# Side-chain changes in a minibinder against a Trm112 family protein

The target is a Trm112 family protein from Nitrosarchaeum sp.

Target sequence: MNKTLIDILACPIDKNHPLELYEIKEKNNVVSEGVLFCPKCSRFYPIIEEIPIMLPDELRNKEQEIEFLTNNKRNLPEKIITMANPWHL

Starting binder sequence: GKKRKEALKEVKKILKEVLKDPTKEEAKKAAKDIVDVLIKKLDLSEKEKKKLYNLEELIFEQIDKIMNNKKDKKRLILGLLGMFYSVILQ

Predicted structure:
Amino acid sequence: MNKTLIDILACPIDKNHPLELYEIKEKNNVVSEGVLFCPKCSRFYPIIEEIPIMLPDELRNKEQEIEFLTNNKRNLPEKIITMANPWHL
Amino acid sequence: GKKRKEALKEVKKILKEVLKDPTKEEAKKAAKDIVDVLIKKLDLSEKEKKKLYNLEELIFEQIDKIMNNKKDKKRLILGLLGMFYSVILQ
Repeated sequence: MNKTLIDILACPIDKNHPLELYEIKEKNNVVSEGVLFCPKCSRFYPIIEEIPIMLPDELRNKEQEIEFLTNNKRNLPEKIITMANPWHL
Repeated sequence: GKKRKEALKEVKKILKEVLKDPTKEEAKKAAKDIVDVLIKKLDLSEKEKKKLYNLEELIFEQIDKIMNNKKDKKRLILGLLGMFYSVILQ
């Protein structure tokens, strides 16, 4: 994800802006893995292979996102790992 | 507003059609259709239209890159197009 996208993206659910960026991996100044987090509704949005997955809940994949959280358990704060919406560990 | 809610309902419908193994051409058509819905349904300023076209151009480039991805290309395409759902237009 190019970091300048933060200036134009809001929470898909509540339109809150700005979103908080949590970087897990970066290459060539691009976030390849991370999280966009909405502090208003506590929803997280994974960044996978440079793509922020900015979807409403009904279009999201719970199994894949639980796997993402499991794989990044040590790389993200508790407010995301154990407390985020729409699901957490 | 009411216009924004109706526009996003149409965008969601387009995203649901993309859920099953889109070709590169189908993914690019979905992006164009989303932009068309947003322009027709919303009273966008020139600044907002520029943001929307810039996002469309970025998404076109990323679609080409994703289609070479061996894993989760459906997920990545859907997420990429989902950015239209979260773009700030005002």

All structures and effects described here come from computation, not from experiment.

## 1. Arg75→Lys and Leu80→Glu

Here Arg75→Lys and Leu80→Glu, both in the binder's fourth helix, sharply lower predicted binding. Lys75 keeps the arginine's hydrogen bond to target Gln64 but loses its packing there. Glu80 still lies against target Ile51, placing a carboxylate where leucine offered a nonpolar match. That mismatch may be costly, although the two changes cannot be separated. The starting design remains the parent, the best design so far.

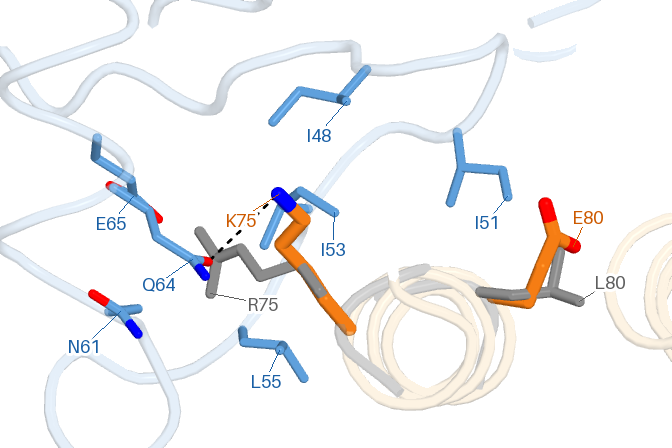
Arg75→Lys and Leu80→Glu near target Ile51 and Gln64, with old side chains gray, new ones orange and target residues blue. Here and below, any dashes link polar atoms that lie close in one sampled model; the discussion ignores those that don't recur across predictions.

## 2. Asp72→Asn, Ser86→Ala and Ile88→Lys

For Asp72→Asn, Ser86→Ala and Ile88→Lys, the predicted verdict is a gain. Loop residue 72 sheds its charge and moves its hydrogen bond from target Gln64 to Glu49, an acidic partner better suited to an amide. Ala86, in helix 4, keeps the backbone hydrogen bond to target Ala10 and the contact with Met54, and adds Pro12. Lys88, in the terminal loop, touches fewer target residues than isoleucine but preserves the backbone bond to Ile8. The credit belongs to the set, which becomes the parent.

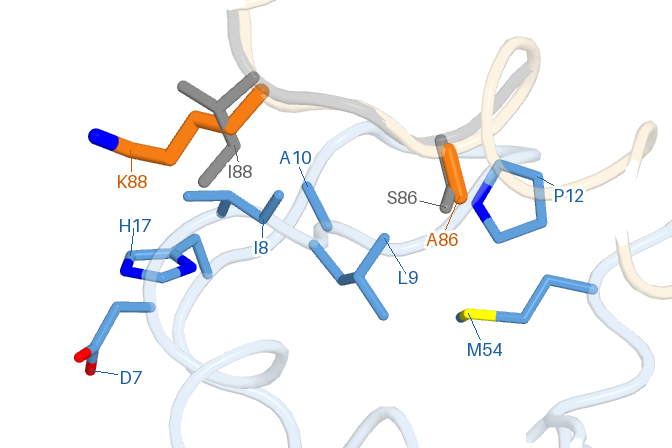
Ile88→Lys and Ser86→Ala beside target Ile8, Ala10, Pro12, His17 and Met54.

## 3. Leu8→Asp

Predicted affinity with Leu8→Asp is essentially unaltered. This helix 1 residue goes from grazing target Lys15 to forming a salt bridge with it, while binder Met83 loses contact with target Leu9. An ion pair may repay little more than the cost of displacing water from its charges. The parent stands.

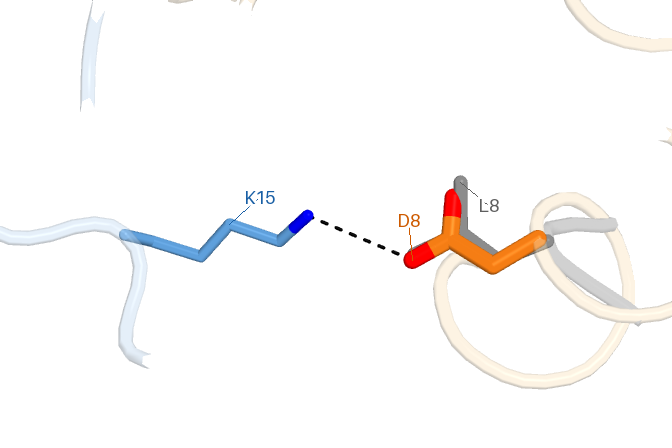
Leu8→Asp beside target Lys15.

## 4. Leu8→Asp and Leu15→Ile

Introduced into the parent, Leu8→Asp and Leu15→Ile produce a gain in predicted binding. Neither helix 1 residue holds a steady target contact in this model, though binder Leu15 had rested on target Leu59. Elsewhere, binder Leu58 and Gln62 gain packing on target Leu5 and Ile51, respectively. Since Asp8 alone was neutral, Ile15 or the pairing seems responsible, perhaps by adjusting how the helices sit. Both changes are carried forward.

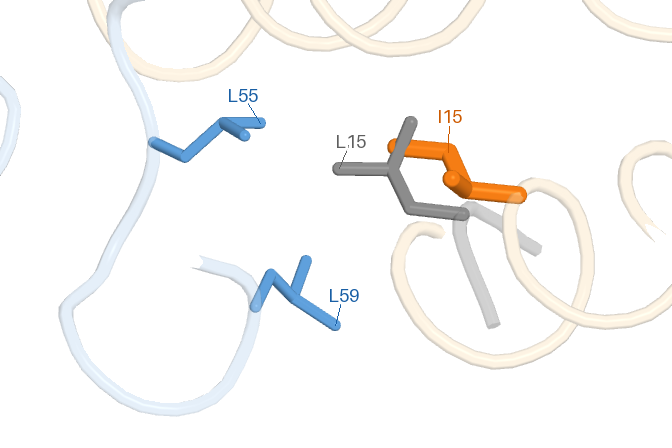
Leu15→Ile near target Leu55 and Leu59.

## 5. Leu78→Met and Ala86→Leu

Here Leu78→Met and Ala86→Leu greatly weaken predicted binding. Met78, in helix 4, makes fuller contact with target Leu55, and Leu86 spreads across target Leu9 through Pro12. Binder Tyr85, however, loses its backbone hydrogen bond to target Lys15. Residue 86 sits close to the target backbone, so the extra contacts may signal crowding. Neither change is kept.

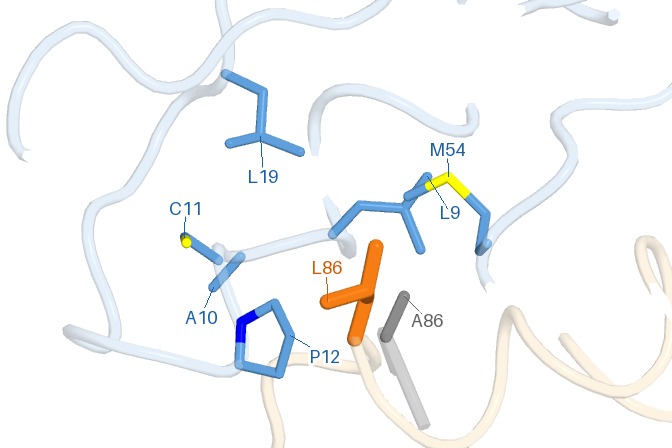
Ala86→Leu among target Leu9, Ala10, Cys11, Pro12 and Met54.

## 6. Asn72→Phe and Ala86→Ile

The computed verdict on Asn72→Phe and Ala86→Ile is a heavy loss. Phenylalanine cannot reproduce the hydrogen bond to target Glu49, and binder Lys70 loses its salt bridge to the same residue. Ile86 keeps its backbone bond but brings branched bulk against target Leu9 and Pro12. Lost polar pairing and crowding could both contribute, and the parent is retained.

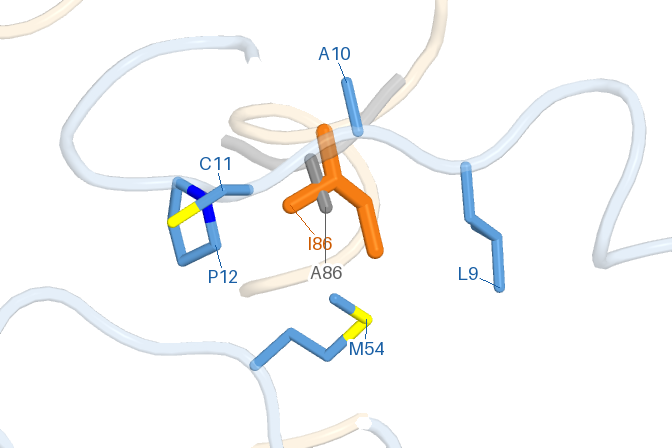
Ala86→Ile among target Leu9, Ala10, Pro12 and Met54.

## 7. Asn72→Tyr, Gly79→Ile and Ala86→Trp

With Asn72→Tyr, Gly79→Ile and Ala86→Trp, predicted affinity is severely compromised. The model cannot place this mutant reliably, so its contacts are unknown. All three residues grow, including helix 4's Gly79, which lay near target Ile51 to Ile53. Steric obstruction is plausible but unproven, and the mutant is dropped.

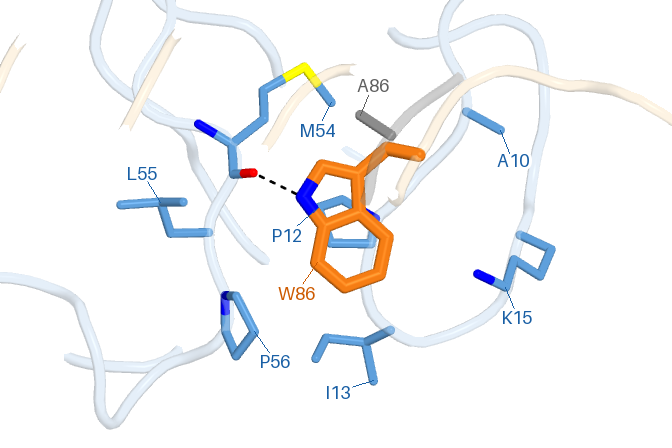
Ala86→Trp in an uncertain placement near target Ala10, Pro12 and Met54.

## 8. Arg75→Leu, Gly79→Tyr and Leu80→Tyr

Made together, Arg75→Leu, Gly79→Tyr and Leu80→Tyr produce no net change in predicted binding. Leu75 gives up most of the arginine's contact with target Ile48 and Gln64. Tyr79 packs against target Ile51, Ile53 and Leu55 and hydrogen-bonds to Gln64, while Tyr80 stays on Ile51. Position 79 can therefore accept a ring in this setting, though losses here and in helix 3 may cancel any benefit. The parent stays.

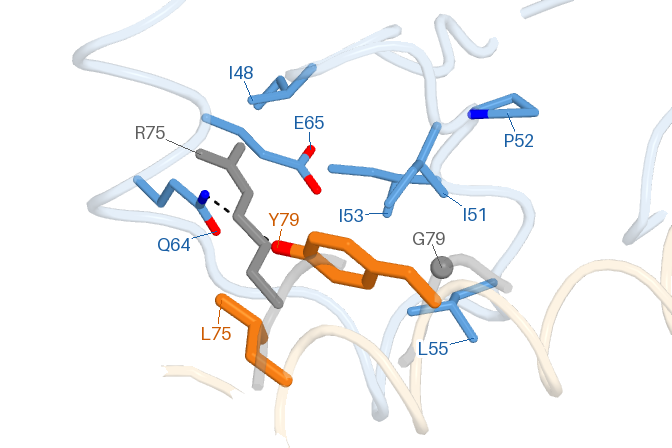
Gly79→Tyr and Arg75→Leu near target Ile48, Ile51, Ile53, Leu55 and Gln64.

## 9. Met83→Trp and Lys88→Thr

Here Met83→Trp and Lys88→Thr keep predicted binding steady. In helix 4, methionine touched target Pro52, whereas tryptophan also reaches Leu5, Ile51 and Met54 and hydrogen-bonds to the Pro52 backbone. Thr88 adds a hydrogen bond to the backbone of target Ile8. Losing the binder's Leu58 packing and Lys70 salt bridge may offset these additions. Neither change is adopted.

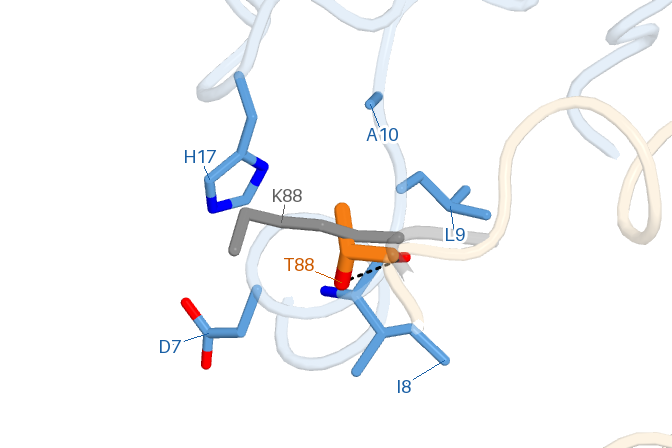
Lys88→Thr beside target Ile8, Ala10 and His17.

## 10. Lys12→Ile

For Lys12→Ile, the predicted verdict is a loss. This helix 1 lysine packed against target Glu58 and Leu59 and formed a salt bridge with Glu58. The shorter, uncharged isoleucine touches only target Pro56. Binder Lys16 takes up a bridge to Glu58, apparently without making good the deficit, so Lys12 stays.

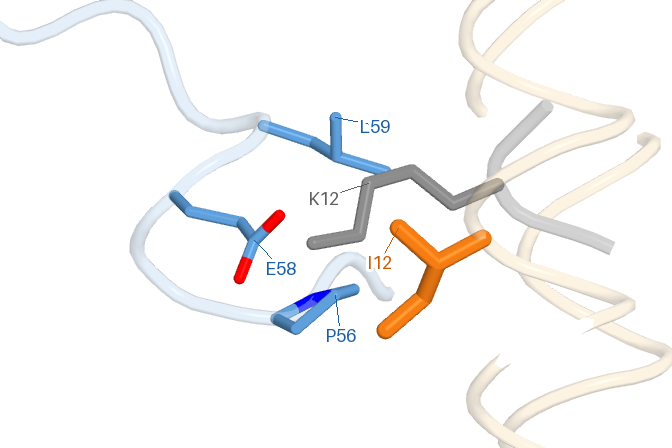
Lys12→Ile near target Pro56, Glu58 and Leu59.

## 11. Gly82→Phe and Lys88→Met

Modelled affinity with Gly82→Phe and Lys88→Met is compromised. Phe82 projects from helix 4 onto target Leu55, Pro56 and Leu59, while binder Lys12 loses its packing nearby and Asn72 its hydrogen bond. Met88 keeps the lysine's contacts and adds target Ala10. The ring may disturb an existing fit, but either change could be responsible. Both are discarded.

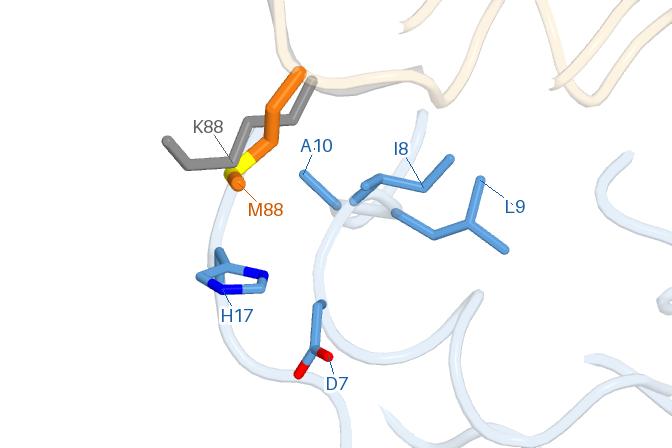
Lys88→Met beside target Ile8, Ala10 and His17.

## 12. Val87→Ala

Introduced into the parent, Val87→Ala leaves predicted binding about level. Valine in this loop only brushes target Ile8 and Leu9, and alanine still brushes Ile8. The side chain appears to contribute little, and the parent is unchanged.

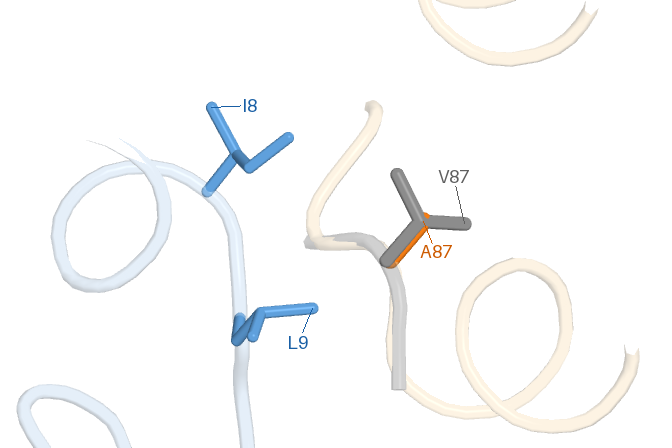
Val87→Ala near target Ile8 and Leu9.

## 13. Leu58→Met and Lys65→Glu

Here Leu58→Met and Lys65→Glu, both in helix 3, hold predicted binding steady. Methionine takes over leucine's nonpolar contact with target Leu5. The charge reversal removes a salt bridge to target Glu50, suggesting that this pair is dispensable unless Met58 compensates. The mutant is not carried forward.

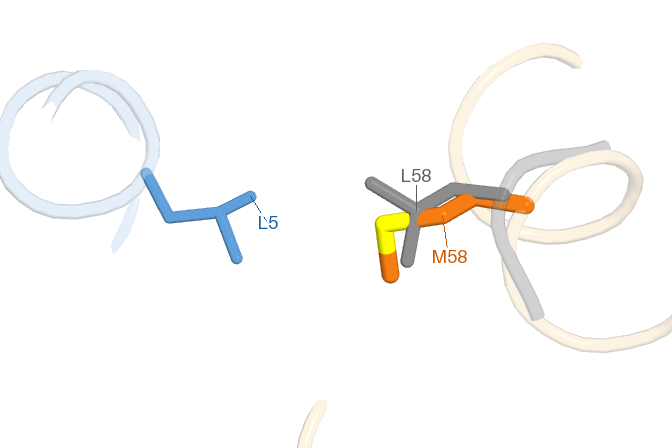
Leu58→Met beside target Leu5.

## 14. Leu76→Ile, Gly82→Trp and Ala86→Leu

The computed verdict on Leu76→Ile, Gly82→Trp and Ala86→Leu, all in helix 4, is a large loss. Ile76 keeps target Glu49 and Ile51 but loses Ile48. Trp82 covers the same patch as Phe82 did, again at the expense of binder Lys12's packing. Leu86 loses the backbone hydrogen bond to target Ala10, as if added bulk holds the chains apart. The parent is retained.

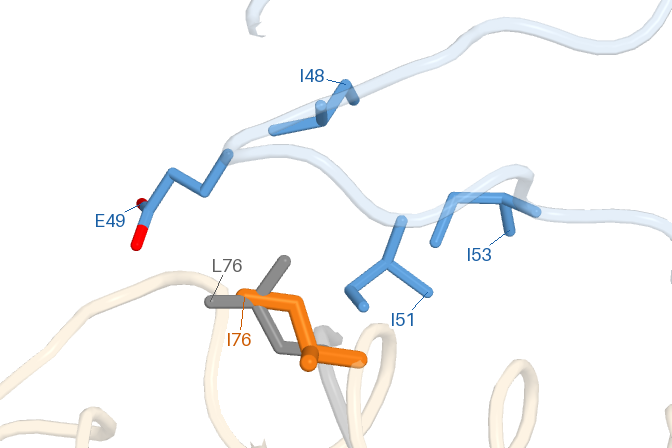
Leu76→Ile near target Ile48, Glu49 and Ile51.

## 15. Lys16→Trp, Gln62→Leu and Lys88→Met

Predicted affinity is reduced by Lys16→Trp, Gln62→Leu and Lys88→Met. Each new residue keeps its predecessor's target partners: Leu59 for Trp16 in helix 1, Ile51 for Leu62 in helix 3, and Ile8 and His17 for Met88. The contacts do not explain the decline, and none of the changes is kept.

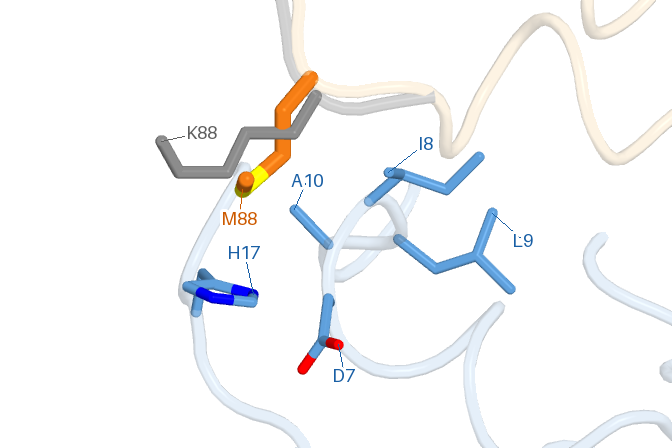
Lys88→Met near target Ile8 and His17.

## 16. Arg4→His and Ala86→Met

Placed in the parent, Arg4→His and Ala86→Met produce a steep fall in predicted binding. In helix 1, histidine gives up only a glancing contact with target Lys15. Met86 keeps the bond to target Ala10 and adds packing on Leu9 and Pro12, yet binder Lys12, Leu58 and Gln62 all lose contacts. Even a flexible side chain seems too large at 86, so the parent stands.

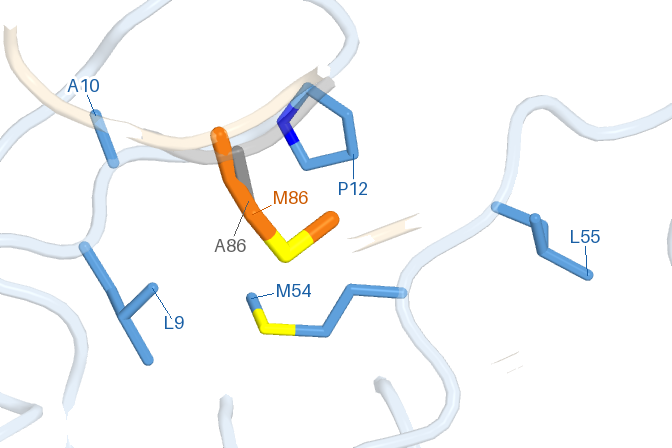
Ala86→Met among target Leu9, Ala10, Pro12 and Met54.

## 17. Asn72→Leu, Leu78→Val and Lys88→Glu

Here Asn72→Leu, Leu78→Val and Lys88→Glu markedly lower predicted binding. As with Phe72, target Glu49 loses both its hydrogen bond and its salt bridge to binder Lys70. Val78 packs on target Leu55. Glu88 keeps its backbone bond but loses packing on target Ile8, and its charge may be unwelcome near target Asp7. The causes cannot be separated, and the mutant is set aside.

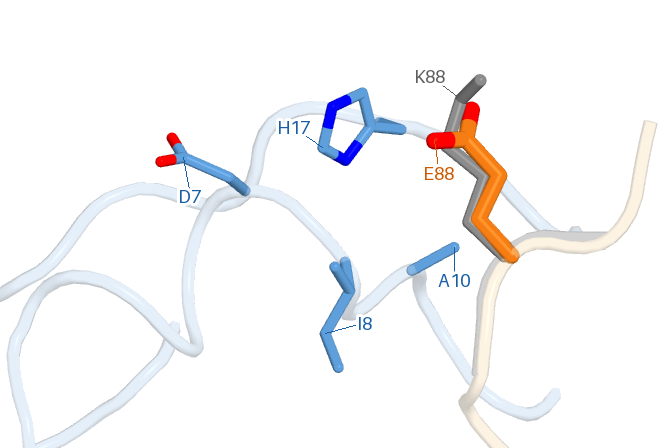
Lys88→Glu near target Asp7, Ile8 and His17.

## 18. Tyr85→Leu

For Tyr85→Leu, the predicted verdict is a gain. This helix 4 residue keeps its backbone hydrogen bond to target Lys15 and its packing on Pro56, while yielding target Pro12 to binder Ala86. Binder Lys12 shifts its packing to target Pro56 and retains the Glu58 salt bridge. The smaller side chain may let the helix settle more comfortably, and the change is kept.

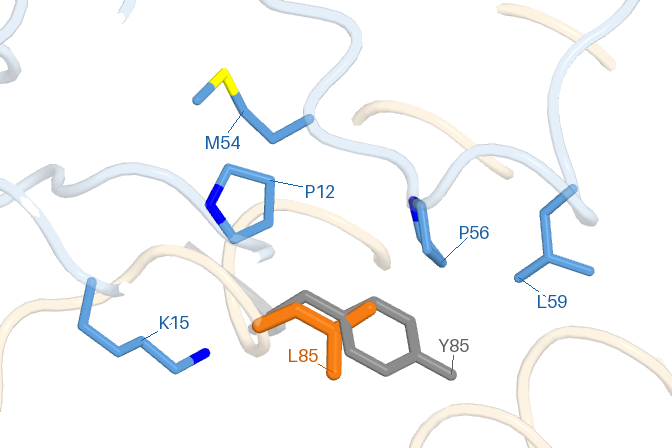
Tyr85→Leu near target Pro12, Lys15 and Pro56.

## What the target favors

The best design combines Leu8→Asp, Leu15→Ile, Asp72→Asn, Tyr85→Leu, Ser86→Ala and Ile88→Lys. It is predicted to bind far better than the starting design, with a confidently modelled interface in which binder Asp8 pairs with target Lys15 and binder Ile15 rests on target Leu59.

Final binder sequence: GKKRKEADKEVKKIIKEVLKDPTKEEAKKAAKDIVDVLIKKLDLSEKEKKKLYNLEELIFEQIDKIMNNKKNKKRLILGLLGMFLAVKLQ

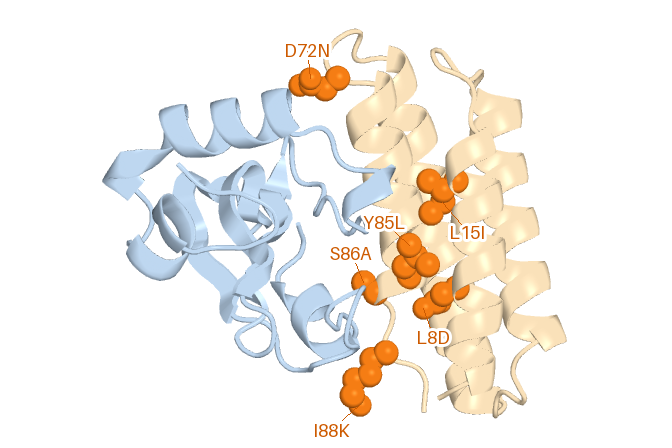
The final complex, with the target pale blue, the binder pale orange and side chains that differ from the start as orange spheres.

The predictions favor an interface carried by helix 4 and the loop after it. Binder residues 85, 86 and 88 make backbone hydrogen bonds to target Lys15, Ala10 and Ile8, respectively. Leucine is preferred to tyrosine at 85, and 86 appears to need a small residue: every mutant enlarging that alanine fared far worse, although each carried other changes. Binder Leu76, Leu78, Leu80 and Met83 supply nonpolar packing against target Leu9, Ile48, Ile51, Pro52 and Leu55.

Around this core, the models favor Lys12 opposite target Glu58, a polar Asn72 beside target Glu49, and Ile15 together with Asp8. Lysine suits 88, where the mutants bearing methionine or glutamate fell behind. The combined changes also caution against a charge at 80, hydrophobic residues at 72 and aromatic rings at 82. Throughout, added contacts alone are a poor guide to predicted binding, and a close fit between the backbones appears to matter more.